The target is a sulfurtransferase TusA family protein from Archaea.

Target sequence: MSPLLIKTISLNGLKSGSILEVSEDPLMLTLNLLGYHCPVPVYETRKALVGMEKGTTLEVIADDAETKHDIPLLLDRIEARLISIVEDAGEIRFIIEKQ

Starting minibinder sequence: GLDDVEAILEAVGFDDPDAEPPEWFKENVPPRFVKLRRELFDIFREMNPGFTMEDVDREEARRIVREALEAGESLEEIFRKIFRHILRVALNLQ

Computed backbone of the complex, before any changes:
Amino acid sequence: MSPLLIKTISLNGLKSGSILEVSEDPLMLTLNLLGYHCPVPVYETRKALVGMEKGTTLEVIADDAETKHDIPLLLDRIEARLISIVEDAGEIRFIIEKQ
Amino acid sequence: GLDDVEAILEAVGFDDPDAEPPEWFKENVPPRFVKLRRELFDIFREMNPGFTMEDVDREEARRIVREALEAGESLEEIFRKIFRHILRVALNLQ
Repeated sequence: MSPLLIKTISLNGLKSGSILEVSEDPLMLTLNLLGYHCPVPVYETRKALVGMEKGTTLEVIADDAETKHDIPLLLDRIEARLISIVEDAGEIRFIIEKQ
Repeated sequence: GLDDVEAILEAVGFDDPDAEPPEWFKENVPPRFVKLRRELFDIFREMNPGFTMEDVDREEARRIVREALEAGESLEEIFRKIFRHILRVALNLQ
């Protein structure tokens, strides 16, 4: 089962028909990892961050409790900053800034 | 038994993370885990250039596998637990 990063990044496919996407450049990309377990969330989060421009934001949505430990550890090893973690109803939302 | 534990550790890549996994591994885990196994070791070393499998305590790994086998866990769950352990070692190595 493929993670949805490609679908989130395929918001670039929305750019294929419009120059206006630059003026509405999304400040945030979303990575939906619901239903995925370690090590997939760390792998996909790193992969997304490596491909992002500095200063942009990645939202990661997960439901594996291990991510609350593993994702911060990943961020200590790469140029990214954890902005927030919010957990509600079994879903964990990470806000991460590419540095 | 013990032969199963060592076979699982070998399949994970404890002796040679760059070797192709055995056919029984590929037949018993989803294809995404085969790809993930290869890419994970590249990532572990990229995030921590000093990382080697010698940094992972093999007795601890045996314990993890043995306990999971005794609990009747699937091979997929056992591999996930071992990769999680290796990941944490690679991310926390001082």

Every structure and binding outcome here comes from prediction, and none has been measured.

Round 1 puts threonine in place of Asn92, a residue on the binder's helix 5 that only grazes target Arg77. The predicted effect is positive, and Thr92 joins the working design. The threonine rests against target Leu73, probably because its methyl group suits that nonpolar side chain better than asparagine's amide does.

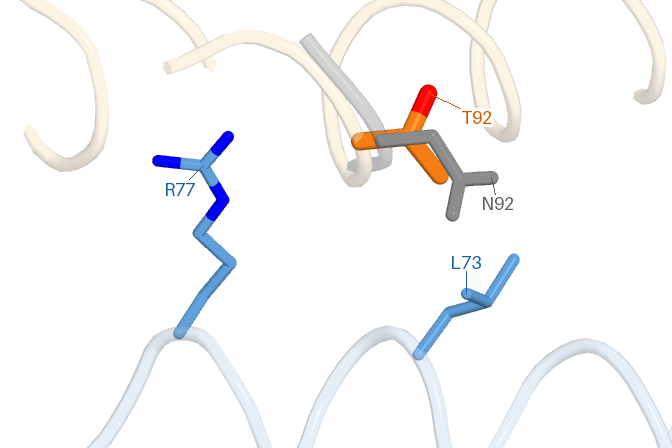
Threonine in place of Asn92 near target Leu73 and Arg77, with the old side chain gray, the new one orange and target residues blue. These views use one predicted model apiece and draw its polar contacts as dashes; the text follows the consensus of the predictions, so the two can differ.

Round 2 tries tyrosine in place of Asn48, a binder loop residue lying against target Arg77. The variant ranks worse, so Asn48 stays. Tyrosine makes only glancing contact with the arginine, which suggests that the bulky ring cannot settle where the small amide does.

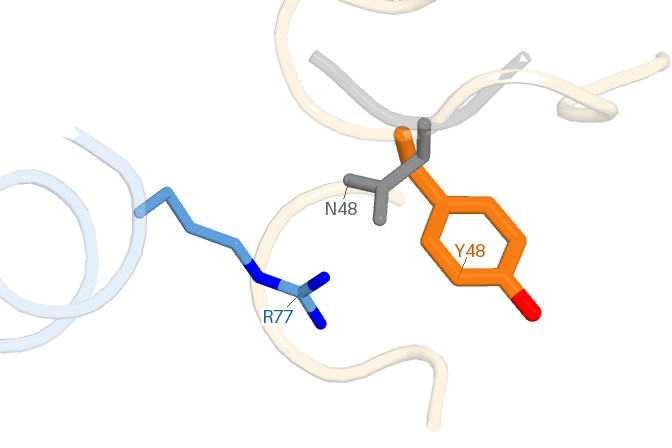
Tyrosine in place of Asn48, beside target Arg77.

Round 3 makes two mutations on helix 5: valine in place of Arg84 and asparagine in place of Leu87. Arg84 touches target Cys38 and forms a salt bridge with target Glu66, while Leu87 meets target Val42. The predicted effect is strongly negative, and both are dropped. No reliable pose emerges. Removing a charge pair and making a hydrophobic contact polar could each be costly, but their shares cannot be separated.

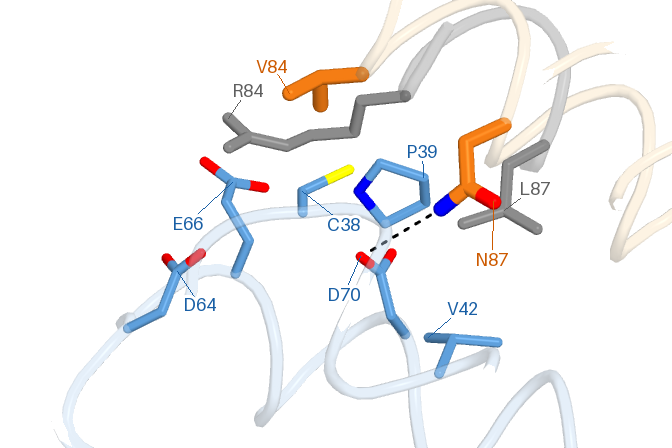
Valine in place of Arg84 and asparagine in place of Leu87, with target Cys38, Val42, Glu66 and Asp70.

In round 4, the binder gets phenylalanine in place of Leu91 and tryptophan in place of Thr92. Both helix 5 residues touch target Leu73, and Leu91 also contacts target Leu74 and makes a backbone hydrogen bond to target Arg77. This pair ranks far worse than the working design. The binder can no longer be placed with confidence, perhaps because two large rings crowd a patch that accommodates smaller side chains.

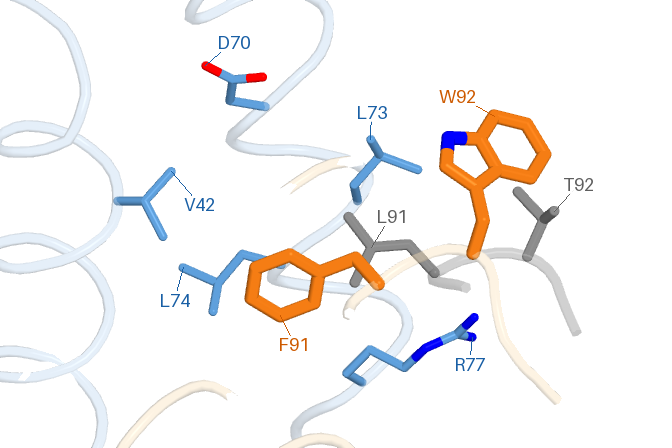
Phenylalanine in place of Leu91 and tryptophan in place of Thr92, near target Leu73, Leu74 and Arg77.

Round 5 tests isoleucine in place of Leu91 alone, at the same contact with target Leu73, Leu74 and Arg77. The modelled interaction gets much weaker, and leucine is retained. There is no dependable pose to inspect, but these side chains are isomers, so shape is the likely issue. Isoleucine branches right beside the backbone, which changes where its bulk sits and suits a helix less well.

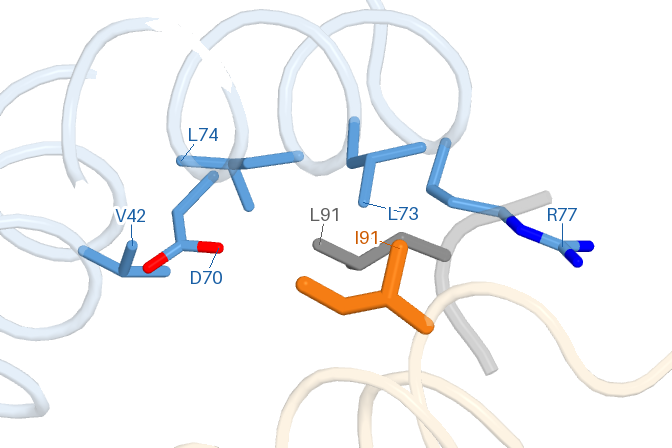
Isoleucine in place of Leu91, with target Val42, Asp70, Leu73, Leu74 and Arg77.

Round 6 combines valine in place of Ala90, which just brushes target Arg77, with glutamate in place of Leu91, the partner of target Leu73 and Leu74. The result ranks far worse and is set aside. Its binding geometry is uncertain. A carboxylate would plausibly fit badly against two leucines, although the added bulk at position 90 may also matter.

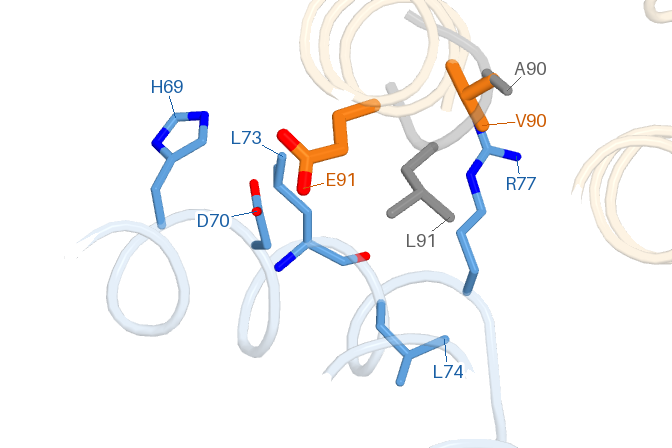
Valine in place of Ala90 and glutamate in place of Leu91, overlaid on the earlier design's pose near target Leu73, Leu74 and Arg77.

Round 7 brings methionine in place of Phe33 on helix 3 and glutamate in place of Arg88 on helix 5. Phe33 hardly reaches target Pro39, whereas Arg88 forms salt bridges with target Glu66 and Asp70 and leans on target His69. The predicted effect is negative, so neither is kept. Met33 has no consistent target contact, and Glu88 only skims His69. Binder Arg84 picks up a salt bridge to Asp70, apparently without making up the loss. Pointing an acid at an acidic patch is the likelier problem, though it is not tested alone.

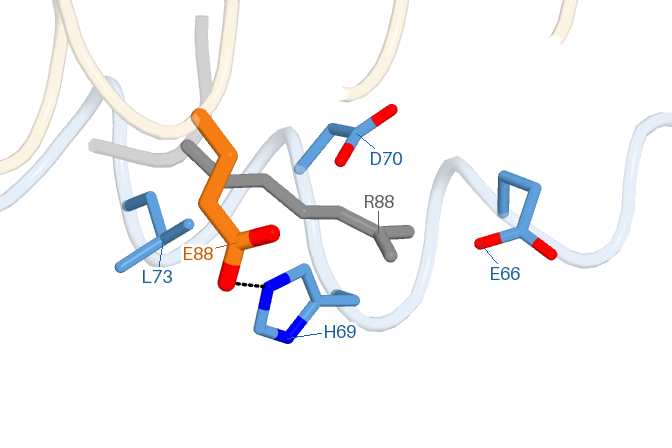
Glutamate in place of Arg88, with target Glu66, His69, Asp70 and Leu73.

Round 8 puts glutamine in place of Leu91, facing target Leu73, Leu74 and Arg77. The modelled interaction becomes much weaker, leaving the working design unchanged. No trustworthy pose is found. Since glutamine is neutral, charge alone cannot account for this position's sensitivity, and the site seems to need both leucine's nonpolar surface and its shape.

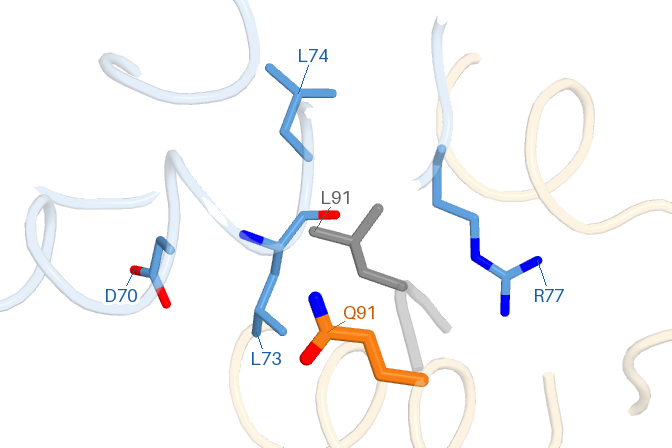
Glutamine in place of Leu91, overlaid on the earlier design's pose with target Asp70, Leu73, Leu74 and Arg77.

Round 9 pairs phenylalanine in place of Ile43 on helix 3 with methionine in place of Phe83 on helix 5. Binder Ile43 lies against the target's Tyr43 and Arg46, while Phe83 has no stable target contact in the working design. The variant ranks far better, and both mutations are carried forward.

Phe43 keeps the old partners and also reaches target Val42 and Leu74, and Met83 settles on target Pro39. Elsewhere, binder Leu40, Met47 and Leu91 gain packing against target Tyr43, Ile78 and Arg77, respectively. The ring probably fills a hydrophobic space that isoleucine cannot span, while flexible methionine may help the helices seat. The gain belongs to the pair.

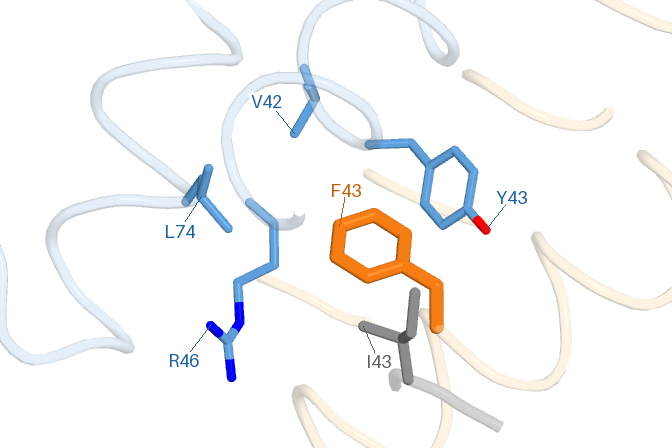
Phenylalanine in place of binder Ile43, among target Val42, Tyr43, Arg46 and Leu74.

Round 10 introduces aspartate in place of Gly50, a loop residue with no regular target contact, and phenylalanine in place of Arg80, which touches target His37 from helix 5. The modelled interaction gets stronger, and the working design takes both. Asp50 also lacks a steady partner, but Phe80 sits against target Val40. That hydrophobic contact is a reasonable explanation, although an effect of aspartate on the loop cannot be excluded.

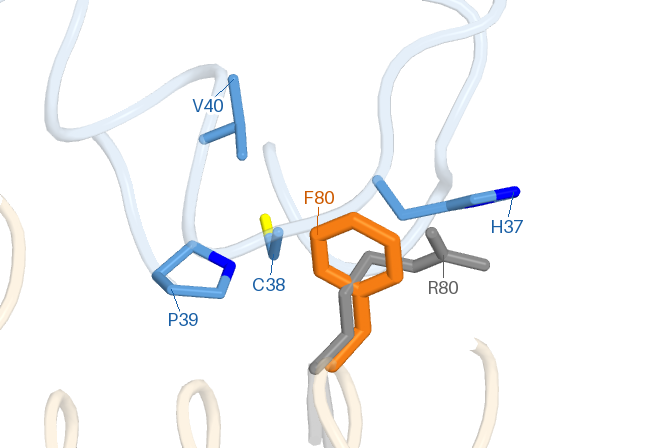
Phenylalanine in place of Arg80, beside target His37, Cys38, Pro39 and Val40.

Round 11 tries methionine in place of binder Leu40, a helix 3 residue nestled against target Pro39 and Tyr43. It ranks worse, and leucine stays. Methionine touches the same two residues, so the contacts do not explain the drop.

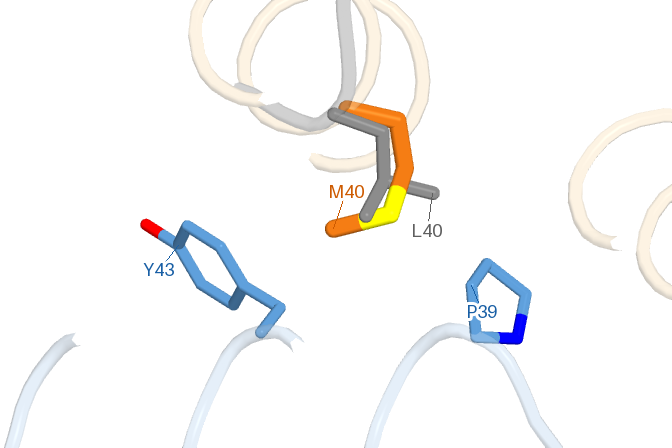
Methionine in place of Leu40, with target Pro39 and Tyr43.

In round 12, methionine in place of Leu40 comes with alanine in place of Ile8. Leu40 contacts target Pro39 and Tyr43, while Ile8, on helix 1, has no lasting contact with the target. The predicted effect is negative, and neither is adopted. Met40 keeps both partners and Ala8 gains none, but binder Leu87 loses a contact it has with target Asp70 in the working design. A subtle packing change may be responsible.

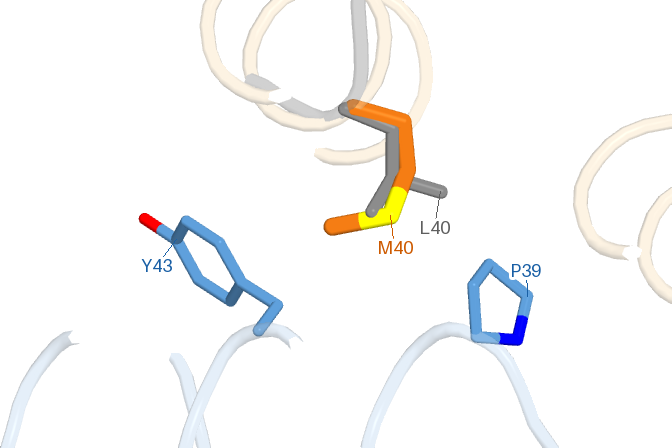
Methionine in place of Leu40 near target Pro39 and Tyr43, with the old binder overlaid on the new pose.

Round 13 puts valine in place of Leu40, again opposite target Pro39 and Tyr43. The modelled interaction gets far weaker, so the mutation is discarded. Valine still meets Pro39 but loses Tyr43. Being shorter and branched near the backbone, it probably cannot bridge the two as leucine does.

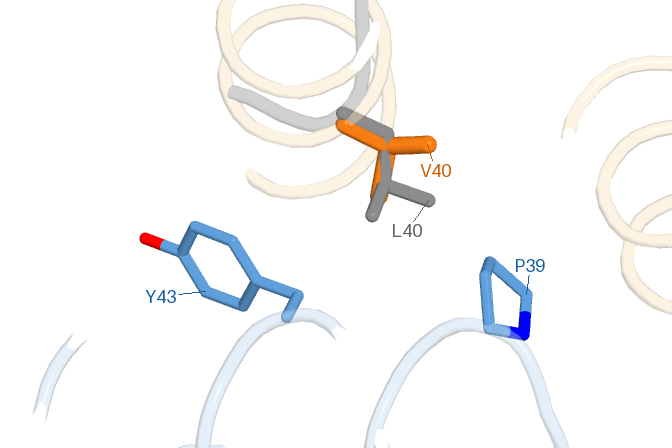
Valine in place of binder Leu40, with target Pro39 and Tyr43.

Round 14 uses leucine in place of Met47 on helix 3 and valine in place of Phe80. Met47 lies against target Arg46 and Ile78 and makes a backbone hydrogen bond to target Arg77, while Phe80 covers target Val40. The combination ranks far worse and is not kept.

Leu47 retains only the hydrogen bond, and Val80 merely grazes target His37, Cys38 and Pro39. Binder Asn48 and Leu87 also lose their respective contacts with target Arg77 and Asp70. Both replacements likely lack the reach of the residues they replace.

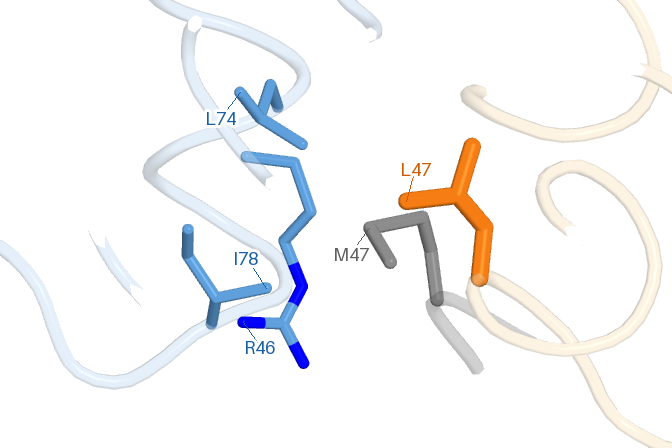
Leucine in place of Met47, near target Arg46, Leu74 and Ile78.

Round 15 has isoleucine in place of Phe43 and tyrosine in place of Phe44, neighbors on helix 3. Phe43 spans target Val42, Tyr43, Arg46 and Leu74, whereas Phe44 scarcely touches target Pro39. The predicted effect is sharply negative, and both phenylalanines remain.

Ile43 misses Val42 and Leu74, while Tyr44 stays marginal. Binder Leu36, Leu87 and Leu91 lose packing against target Val40, Asp70 and Arg77, respectively. This fits the idea that the ring at position 43 seats the wider interface, though the tyrosine may contribute to the loss.

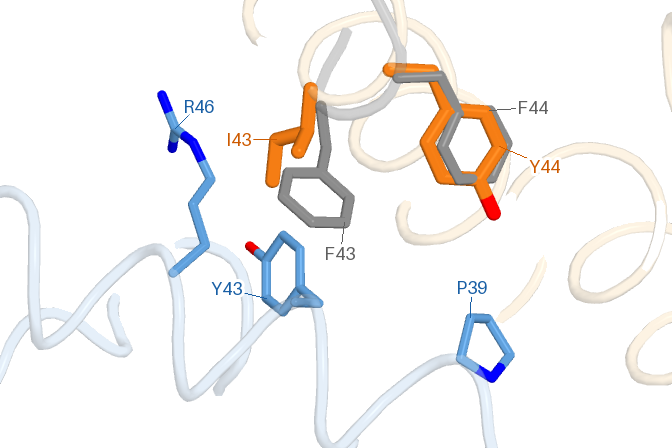
Isoleucine in place of Phe43 and tyrosine in place of Phe44 near target Pro39, Tyr43 and Arg46, with the old binder overlaid on the new pose.

Round 16 sets tyrosine in place of Leu40 and leucine in place of Phe43. Both old residues touch target Tyr43, with Leu40 also on target Pro39 and Phe43 on target Val42, Arg46 and Leu74. A much weaker modelled interaction rules the pair out.

Tyr40 keeps its predecessor's partners, but Leu43 loses Val42 and Leu74, and the binder shifts. New contacts, including a salt bridge from binder Arg84 to target Glu66, come with losses such as binder Met47 against target Arg46. Leucine may be too small for this site, and tyrosine's bulk could add to the displacement.

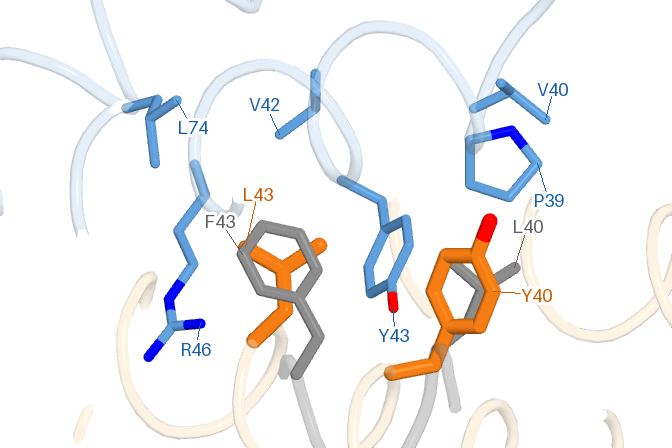
Tyrosine in place of Leu40 and leucine in place of Phe43, with target Pro39, Val42, Tyr43, Arg46 and Leu74.

Round 17 makes a single mutation, asparagine in place of Phe43, where the ring contacts target Val42, Tyr43, Arg46 and Leu74. It ranks far worse, and Phe43 stays. Asparagine touches Tyr43 and hydrogen bonds to Arg46, but gives up Val42 and Leu74. The pose moves: binder Phe80 gains target Pro39, while binder Leu36 leaves target Val40 and binder Met47 loses its links to target Arg46 and Arg77. A polar contact seems a poor substitute for the ring's broad hydrophobic surface.

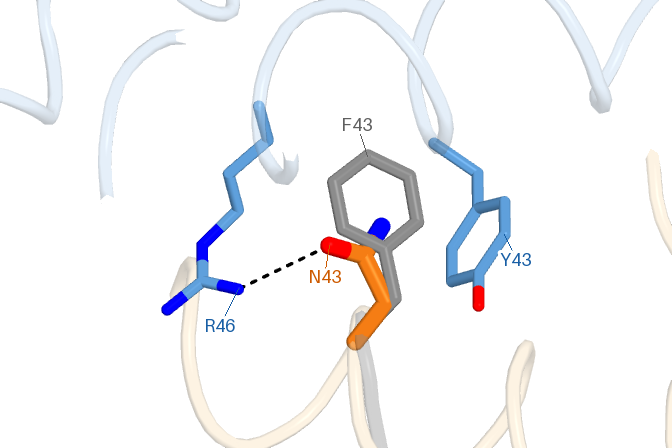
Asparagine in place of Phe43 near target Tyr43 and Arg46, with the old binder overlaid on the new pose.

Round 18 combines leucine in place of Ile8, which has no steady target partner, with methionine in place of Leu40, which rests on target Pro39 and Tyr43. The predicted effect is negative, and neither is carried forward. Contacts at both positions are unchanged and offer no explanation. Every Met40 variant ranks worse, however, hinting that the more flexible chain fits less snugly than leucine.

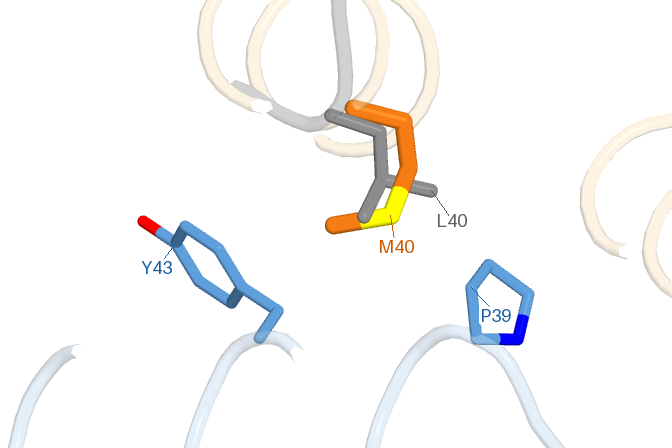
Methionine in place of Leu40, beside target Pro39 and Tyr43.

The best design overall is the one from round 10, which ranks far better than the start and carries Phe43, Asp50, Phe80, Met83 and Thr92.

Final sequence: GLDDVEAILEAVGFDDPDAEPPEWFKENVPPRFVKLRRELFDFFREMNPDFTMEDVDREEARRIVREALEAGESLEEIFFKIMRHILRVALTLQ

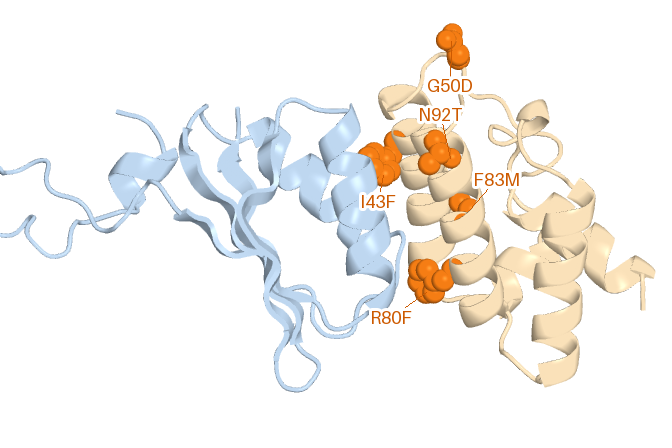
The whole final complex, with the target pale blue, the binder pale orange and side chains that differ from the start as orange spheres.

The predictions favor a binder that presents closely fitted hydrophobic side chains from helices 3 and 5. Single mutations give the clearest evidence for three positions: phenylalanine at 43 to span target Val42, Tyr43, Arg46 and Leu74; leucine at 91 against target Leu73, Leu74 and Arg77; and leucine at 40 across target Pro39 and Tyr43. They also support Thr92 beside target Leu73 and compact Asn48 beside target Arg77.

Paired mutations, which are harder to assign, favor a long Met47 reaching target Ile78, an aromatic Phe80 on target Val40, and nonpolar Met83 and Leu87 around target Pro39. Complementary charges border this core in the model, with binder Arg88 pairing with target Glu66 and Asp70, binder Arg84 lying against Glu66, and binder Glu46, which is never varied, pairing with target Arg46.

The changes to avoid, on these predictions, are polar residues in the hydrophobic core, an acid facing target Glu66 and Asp70, smaller side chains at binder position 43, and a bulky ring at 48. Even conservative swaps deserve caution, since isoleucine at 91 and valine at 40 each make the modelled interaction much weaker.